The target was an HMA domain-containing protein from Pseudomonadota, possibly represented here by just one domain.

Target sequence: MNIADIMLHVPADLSTKDRDNIERDIQGCDGVVSVHFSKVDAHLLEVAYDPQVVDSDTLRRHVAERGLAVSKIGL

Starting antibody Fv, numbered sequentially along the heavy (H:) and light (L:) chains, with target residues left unprefixed: VH: QVQLQESGPGLVAPSQSLSITCTVSGFSLTSKNVNWVRQPPGKGLEWLGMISYFGGDQYNSALKSRLSISKDNSKSQVFLKMNSLHTDDTARYYCARTDLLIMDYWGQGTTVTVSS VL: DIVLTQSPASLSASVGETVTITCRASGNVASDLAWYQQKQGKSPQLLVYYGSRLQDGVPSRFSGSGSGTQYSLKINSLQPDDFGSYYCQHSYTWSTTFGGGTKLEIK

The two are predicted to dock like this:
């Protein structure tokens, strides 16, 4: 199993409930191993995933379709 | 099979309000976003707004003061309301599903004429 | 707000020709850009998404390219069924707009 990581920047000030809902929704996507908002910066969403099942652009778009500005943070 | 169908009033007087219903089937409004797009006769496509599967809404900034989008998940219906109609609001009005930022399925559209 | 500028606004071409339509964005859209075809009296239909991916069932003579702020739709070996209007659309940063359209007419 190959595992890749991506960090997504979500500049909106989200409530704890909204962050929990996003984590639950992304965890439900095929190929996602783990997802959580950073304990250091609540605007950073860390996602571990299987790159043979899903790519990082797809994960970004899943968050973005909730009406949120989202960008990938490189490497 | 995914389908969207618009139902509207056809003819509306200026200064009145427009209400259009989009009825969807083949998917749940709790899983996909729905957009409203209009097209005046002989002109291009204009995005009006969107309602997300979790209930958020977004609007074309130029029209935002006159628009309201809502939905009823249990009835599989999305509603567009536009206030203070002008004759240049005459257009064909479409609803379209979004999947991962793509408008992959469109309704046939309903024509609304704003005329006195 | 990101503005999309399509060019040309209209184009006359013959069957068998190759045409290119461009879409320029006022800001980076990160390849969250789609192309739609609309035939007279019909609803728009998706052709290309994410800048360059072909929708299922779209002939390979259609191709999309570009990144950042500049995108193109190319139609090789124009067929009679290709005449109509073409629109680009972006969804980056959750704002959505369409380009002004390109009407492709038979010469």
């Amino acid at each position: 199993m190959n595992i890749a990581d991506i960090m997504l920047h979500v500049p909106a000030d989200l409530s704890t409930k909204d962050r929990d809902n996003i984590e639950r929704d992304i965890q439900g996507c095929d190929g996602v191993v783990s997802v959580h908002f950073s304990k250091v910066d609540a605007h950073l969403l860390e996602v571990a995933y299987d790159p043979q099942v899903v790519d990082s652009d797809t994960l970004r778009r899943h968050v973005a379709e909730r009406g949120l500005a989202v960008s990938k943070i490189g490497l | 099979q995914v389908q969207l169908q618009e139902s509207g009033p056809g003819l509306v007087a200026p200064s009145q309000s427009l209400s259009i219903t989009c009825t969807v089937s083949g998917f749940s409004l709790t899983s996909k976003n729905v957009n409203w797009v209009r097209q005046p006769p002989g002109k291009g496509l204009e995005w009006l707004g969107m309602i997300s599967y979790f209930g958020g809404d977004q609007y074309n900034s130029a029209l935002k003061s006159r628009l309201s989008i809502s939905k009823d998940n249990s009835k599989s219906q999305v509603f567009l309301k536009m206030n203070s109609l002008h004759t240049d609001d005459t257009a064909r009005y479409y609803c379209a599903r979004t999947d991962l930022l793509i408008m992959d399925y469109w309704g046939q559209g309903t024509t609304v004429t704003v005329s006195s | 707000d990101i503005v999309l500028t399509q060019s040309p606004a209209s184009l006359s071409a013959s069957v068998g020709e190759t045409v290119t339509i461009t879409c320029r964005a006022s800001g980076n859209v990160a390849s969250d850009l789609a192309w739609y075809q609309q035939k007279q009296g019909k609803s728009p239909q998706l052709l290309v998404y994410y800048g360059s991916r072909l929708q299922d069932g779209v002939p390979s003579r259609f191709s999309g390219s570009g990144s950042g702020t500049q995108y193109s739709l190319k139609i090789n070996s124009l067929q009679p069924d290709d005449f109509g209007s073409y629109y680009c659309q972006h969804s980056y940063t959750w704002s959505t707009t369409f380009g002004g359209g390109t009407k492709l007419e038979i010469k």

All structures, and all gains, losses and ties in binding, were computed rather than measured.

The first variant combined L:tyrosine 50 to isoleucine, L:arginine 53 to histidine and L:tryptophan 94 to arginine. Predicted binding was reduced. In the starting design, which served as the reference, L:Tyr50 lay against Arg61, while L:Arg53 only grazed Asp55 and L:Trp94 only grazed Gly67. The variant could not be placed reliably on the target. Losing an aromatic face beside the arginine may have mattered, but the mutations could not be judged separately.

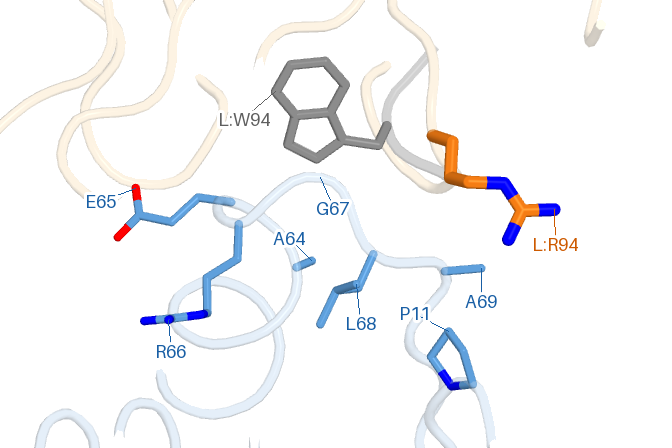
L:Tryptophan 94 to arginine near Ala64 through Ala69, with the old side chain gray, the new one orange and target residues blue. In every panel, a dashed line is a polar contact in that particular model; the text counts only contacts that most of the models share.

H:Threonine 98 to serine, together with L:serine 91 to threonine, also ranked worse. Neither original residue touched the target consistently, and the variant's binding mode was uncertain, so the contacts offered no explanation.

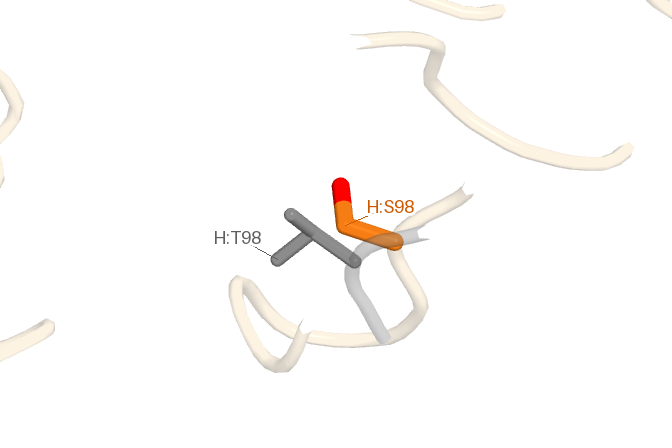
H:Threonine 98 to serine, with no target residue close enough to be drawn.

With H:serine 52 to glycine, H:leucine 101 to isoleucine and L:tyrosine 50 to lysine, predicted binding was much weaker. H:Ser52 had only brushed Glu65, but H:Leu101 had nestled against Arg61, Ala64 and Glu65, and L:Tyr50 had also contacted Arg61. No dependable model of the complex emerged. Both neighbours of Arg61 had changed, one to a side chain that branches closer to the backbone and the other to a positive charge, and either could have been unfavorable.

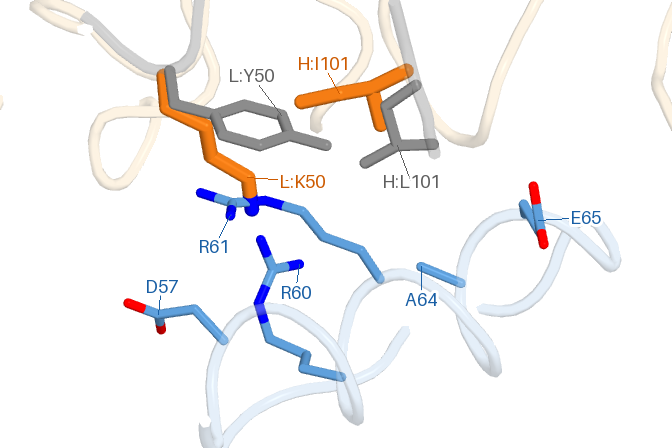
H:Leucine 101 to isoleucine and L:tyrosine 50 to lysine, overlaid on the reference pose near Arg60, Arg61, Ala64 and Glu65.

The combination of H:phenylalanine 54 to proline, H:isoleucine 102 to valine and L:threonine 96 to serine was predicted to improve binding, and it became the reference. H:Pro54 rested against Arg66 as the phenylalanine had, while the other two positions had no lasting target contact before or after. The visible gains were nearby in CDR-H2, where H:Ser52 and H:Tyr53 now leaned on Arg66 and H:Ser52 hydrogen-bonded to its backbone. A compact, rigid proline might have let the loop settle closer, although its contribution was not isolated.

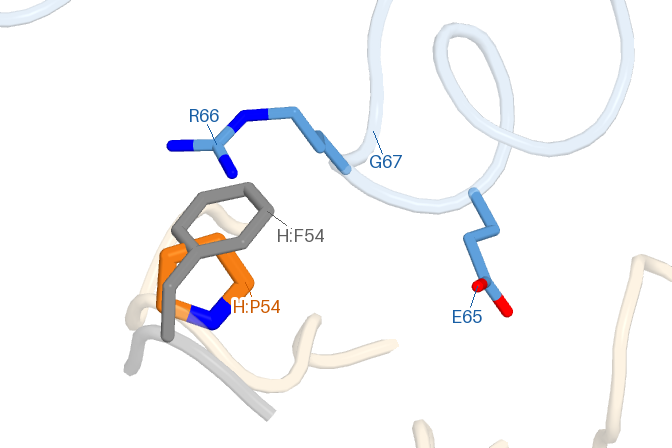
H:Phenylalanine 54 to proline beside Glu65, Arg66 and Gly67.

L:Arginine 53 to lysine left predicted binding essentially unchanged, and the reference stood. The charge was conserved, and neither side chain engaged the target persistently.

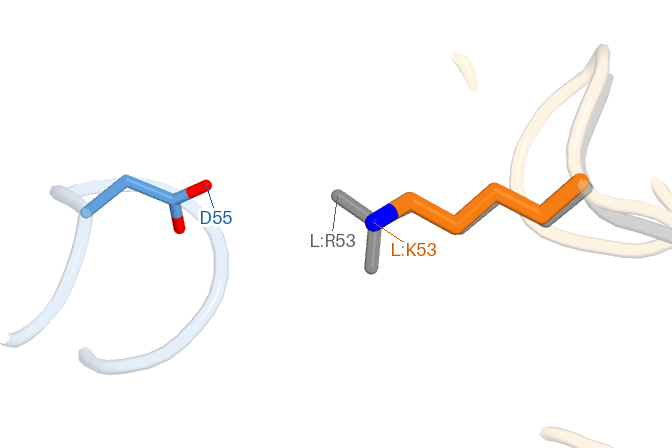
L:Arginine 53 to lysine near Asp55.

Pairing H:proline 54 to leucine with H:leucine 100 to isoleucine was predicted to impair binding severely. In the reference, H:Pro54 met Arg66, while H:Leu100 lay across Arg61 and His62 and hydrogen-bonded to Glu65 through its own backbone. The variant had no trustworthy pose. Both replacements were hydrophobic, suggesting that shape or backbone preference mattered at one or both sites.

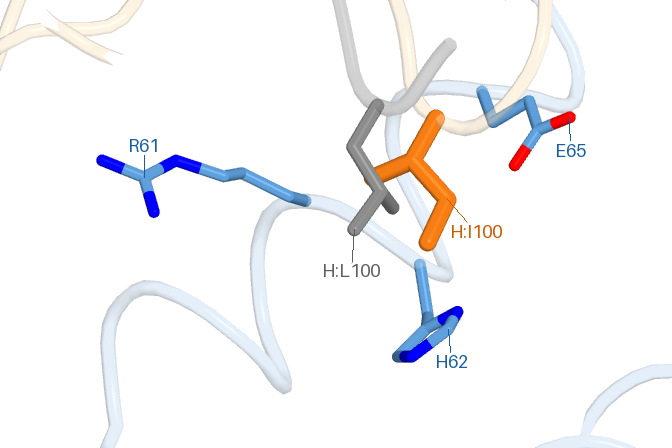
H:Leucine 100 to isoleucine beside Arg61, His62 and Glu65.

H:Leucine 100 to methionine with H:leucine 101 to serine ranked worse. The methionine preserved the leucine's contacts with Arg61 and His62, along with the backbone hydrogen bond to Glu65. H:Ser101, however, barely reached Arg60, Arg61 and Glu65, whereas H:Leu101 had fitted against Arg61 and Ala64. Lost nonpolar contact with the target helix was the likelier cause, though methionine was not tested alone.

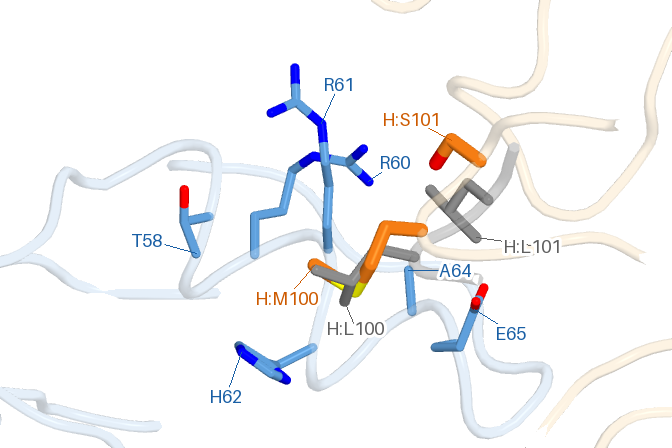
H:Leucine 100 to methionine and H:leucine 101 to serine facing Arg60, Arg61, His62, Ala64 and Glu65.

After L:tyrosine 50 to tryptophan, predicted binding was about the same, so the tyrosine stayed. Either ring lay against Arg61, consistent with the affinity of aromatic faces for arginine in general. Elsewhere, H:Gln58 lost a hydrogen bond to the Gly67 backbone without an evident net cost.

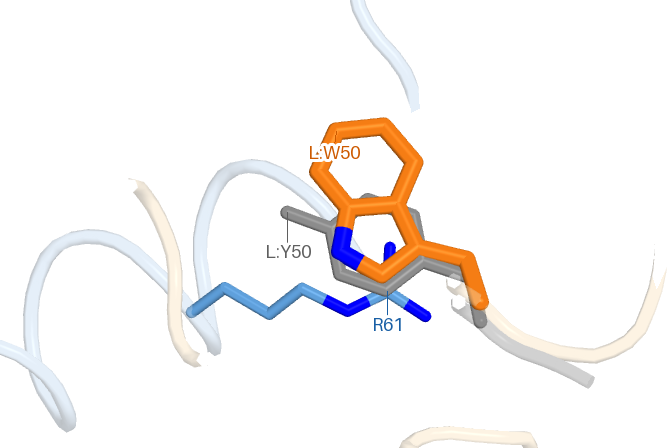
L:Tyrosine 50 to tryptophan next to Arg61.

L:Serine 91 to threonine, this time alone, improved predicted binding and was carried forward. Neither residue made sustained contact with the target, so any benefit was presumably indirect, perhaps through support of CDR-L3. The earlier loss with this mutation may therefore have come from the accompanying H:Ser98, although the reference had also changed since then.

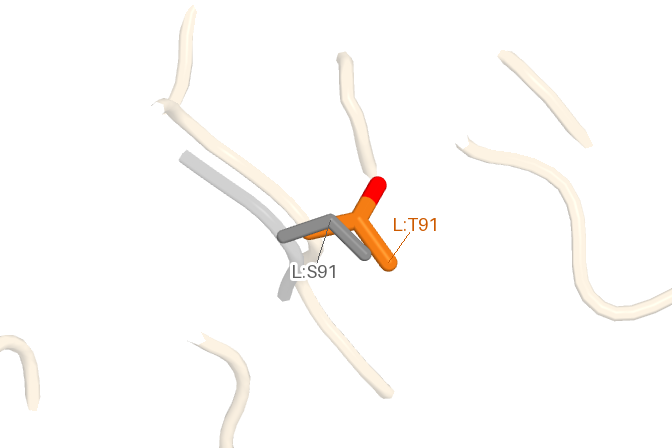
L:Serine 91 to threonine, with no target residue within drawing range.

L:Serine 95 to proline made predicted binding stronger and gave the next reference. Position 95 stayed clear of the target, but its neighbours gained hydrogen bonds, from the L:Tyr92 backbone to Arg60 and from L:Trp94 to the Ala64 backbone. L:Asp32 also came to rest against Arg61. Because proline restricts the backbone, it plausibly held CDR-L3 in a shape that presented these neighbours better.

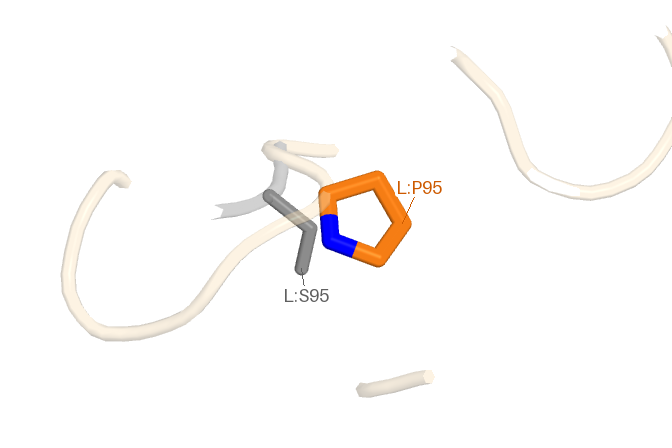
L:Serine 95 to proline, with no target residue near enough to appear.

The next variant carried H:leucine 101 to glutamate, L:serine 31 to valine and L:tryptophan 94 to isoleucine, and it ranked worse. H:Glu101 formed a salt bridge with Arg60 and still touched Arg61, but gave up the leucine's contacts with Ala64 and Glu65. L:Trp94 had covered Gly67 and Leu68 and hydrogen-bonded to the backbones of Ala64 and Leu68, whereas isoleucine, with no side-chain donor, simply met Ala69. Position 31 remained peripheral.

Elsewhere, H:Asn33 gained a hydrogen bond and close contact with Glu65, and L:Tyr92 reached Ser71, while H:Gln58 eased away from Gly67 and L:Asp32 from Arg61. The new salt bridge and other gains apparently did not repay the combined losses.

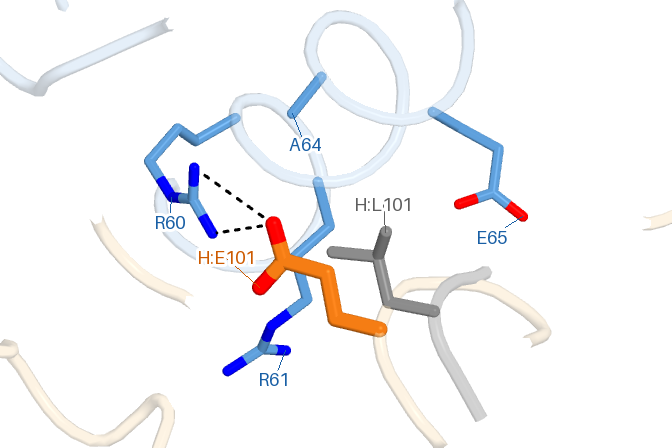
H:Leucine 101 to glutamate among Arg60, Arg61, Ala64 and Glu65.

H:Serine 52 to glutamine sharply reduced predicted binding. The glutamine still touched Arg66 but lacked the serine's hydrogen bond to its backbone. H:Tyr53 also lost its hydrogen bonds to Asp25 and Arg66, and L:Asp32 no longer pressed against Arg61. As a lone mutation, this was good evidence that the site favored a short hydroxyl side chain, with the longer amide probably displacing CDR-H2.

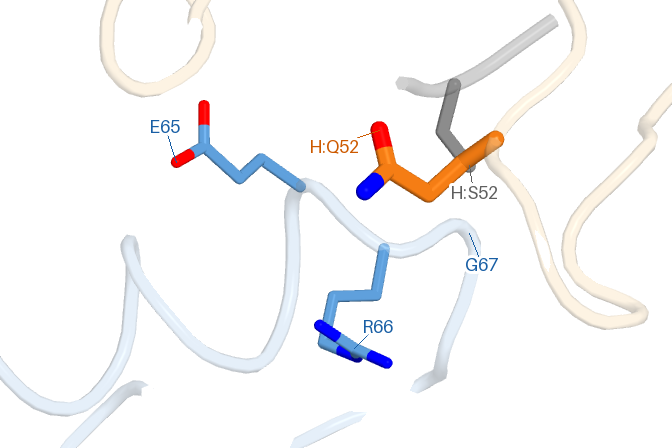
H:Serine 52 to glutamine beside Glu65, Arg66 and Gly67.

Predicted binding was also far weaker with H:tyrosine 53 to asparagine, H:leucine 100 to aspartate and L:serine 31 to arginine. H:Tyr53 had lain along Glu65 and Arg66 and hydrogen-bonded to Asp25 and Arg66, but the shorter asparagine scarcely reached Arg66. H:Asp100 kept the backbone bond to Glu65 and added a hydrogen bond to His62, yet traded the leucine's packing for a negative charge near Glu65. This probably offset any relief from H:Asp99 no longer lying near that glutamate. L:Arg31, like the serine, only skimmed Arg61. Either heavy-chain mutation could have driven the loss.

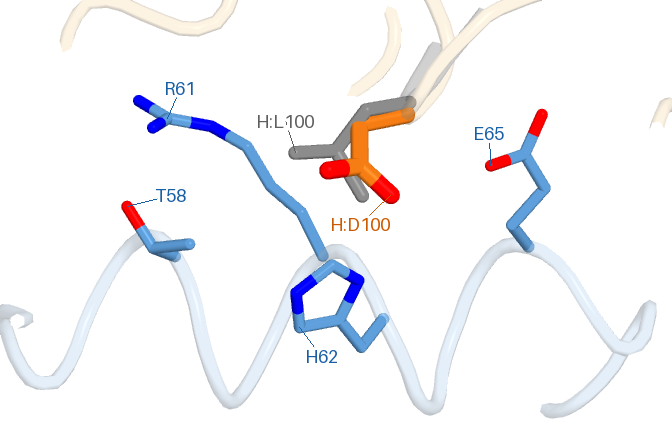
H:Leucine 100 to aspartate near Thr58, Arg61, His62 and Glu65.

L:Glycine 51 to alanine plus L:glutamine 55 to alanine ranked better, and both joined the reference. Neither CDR-L2 position held a target contact before or after, and L:Asp32 lost its close packing with Arg61 while keeping its salt bridges. The contacts did not account for the gain, though a steadier loop was one possibility.

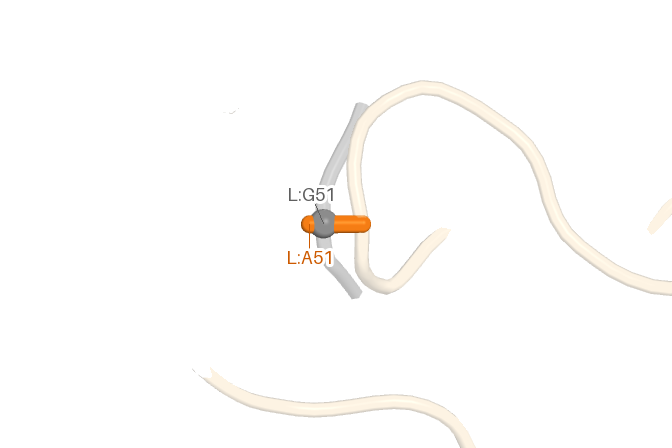
L:Glycine 51 to alanine, with no target residue close enough to be shown.

Combining H:serine 52 to glutamine, L:aspartate 32 to glutamate and L:tyrosine 92 to aspartate was predicted to impair binding greatly. In the reference, H:Ser52 bonded to the Arg66 backbone, L:Asp32 formed salt bridges with Arg60 and Arg61, and L:Tyr92 lay against Arg60 and bonded to it through its backbone. The variant's placement was unreliable. Since H:Gln52 had already been costly alone, little could be concluded about the acidic replacements.

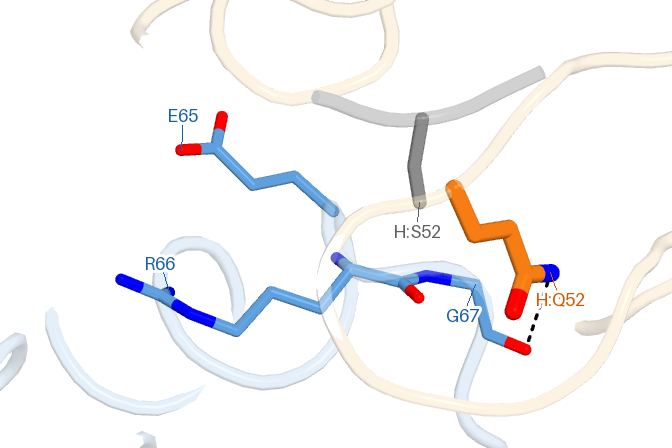
H:Serine 52 to glutamine near Glu65, Arg66 and Gly67.

The best design overall carried H:Pro54, H:Val102, L:Ala51, L:Ala55, L:Thr91, L:Pro95 and L:Ser96. It ranked far better than the start, and its interface was predicted with confidence.

Final sequence: VH: QVQLQESGPGLVAPSQSLSITCTVSGFSLTSKNVNWVRQPPGKGLEWLGMISYPGGDQYNSALKSRLSISKDNSKSQVFLKMNSLHTDDTARYYCARTDLLVMDYWGQGTTVTVSS VL: DIVLTQSPASLSASVGETVTITCRASGNVASDLAWYQQKQGKSPQLLVYYASRLADGVPSRFSGSGSGTQYSLKINSLQPDDFGSYYCQHTYTWPSTFGGGTKLEIK

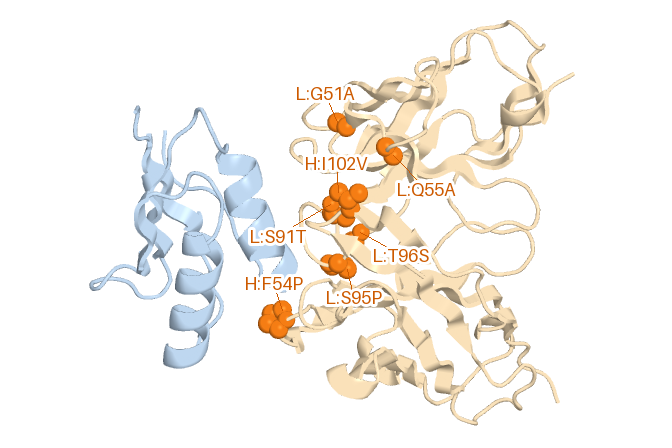
The final complex, with the target pale blue, the binder pale orange and side chains that differ from the start as orange spheres.

Overall, the predictions favored a binder that gripped the helical stretch from Arg60 to Arg66 and the loop just after it. Arg60 and Arg61 were met by the acidic L:Asp32, by L:Tyr92 and by an aromatic ring at L:50, where tyrosine and tryptophan served about equally. Leucines at H:100 and H:101 covered the helix from Arg61 to Glu65, and H:Asn33 bonded to the Glu65 backbone. Arg66 was held by the small hydroxyl side chain of H:Ser52, the compact H:Pro54 and the long aromatic H:Tyr53, which also reached Asp25. Around Gly67 lay H:Met50, H:Gln58 and L:Trp94, the last two hydrogen-bonding to exposed target backbone.

The predictions argued most clearly against glutamine at H:52. They also disfavored variants that put polar, acidic or beta-branched residues in place of the CDR-H3 leucines, or removed the rings at H:53, L:50 or L:94, though those mutations always came with others. Apart from H:Pro54, every retained mutation lay outside steady contact with the target, so the favored approach was to keep the contacting side chains and adjust the loop residues that appeared to position them.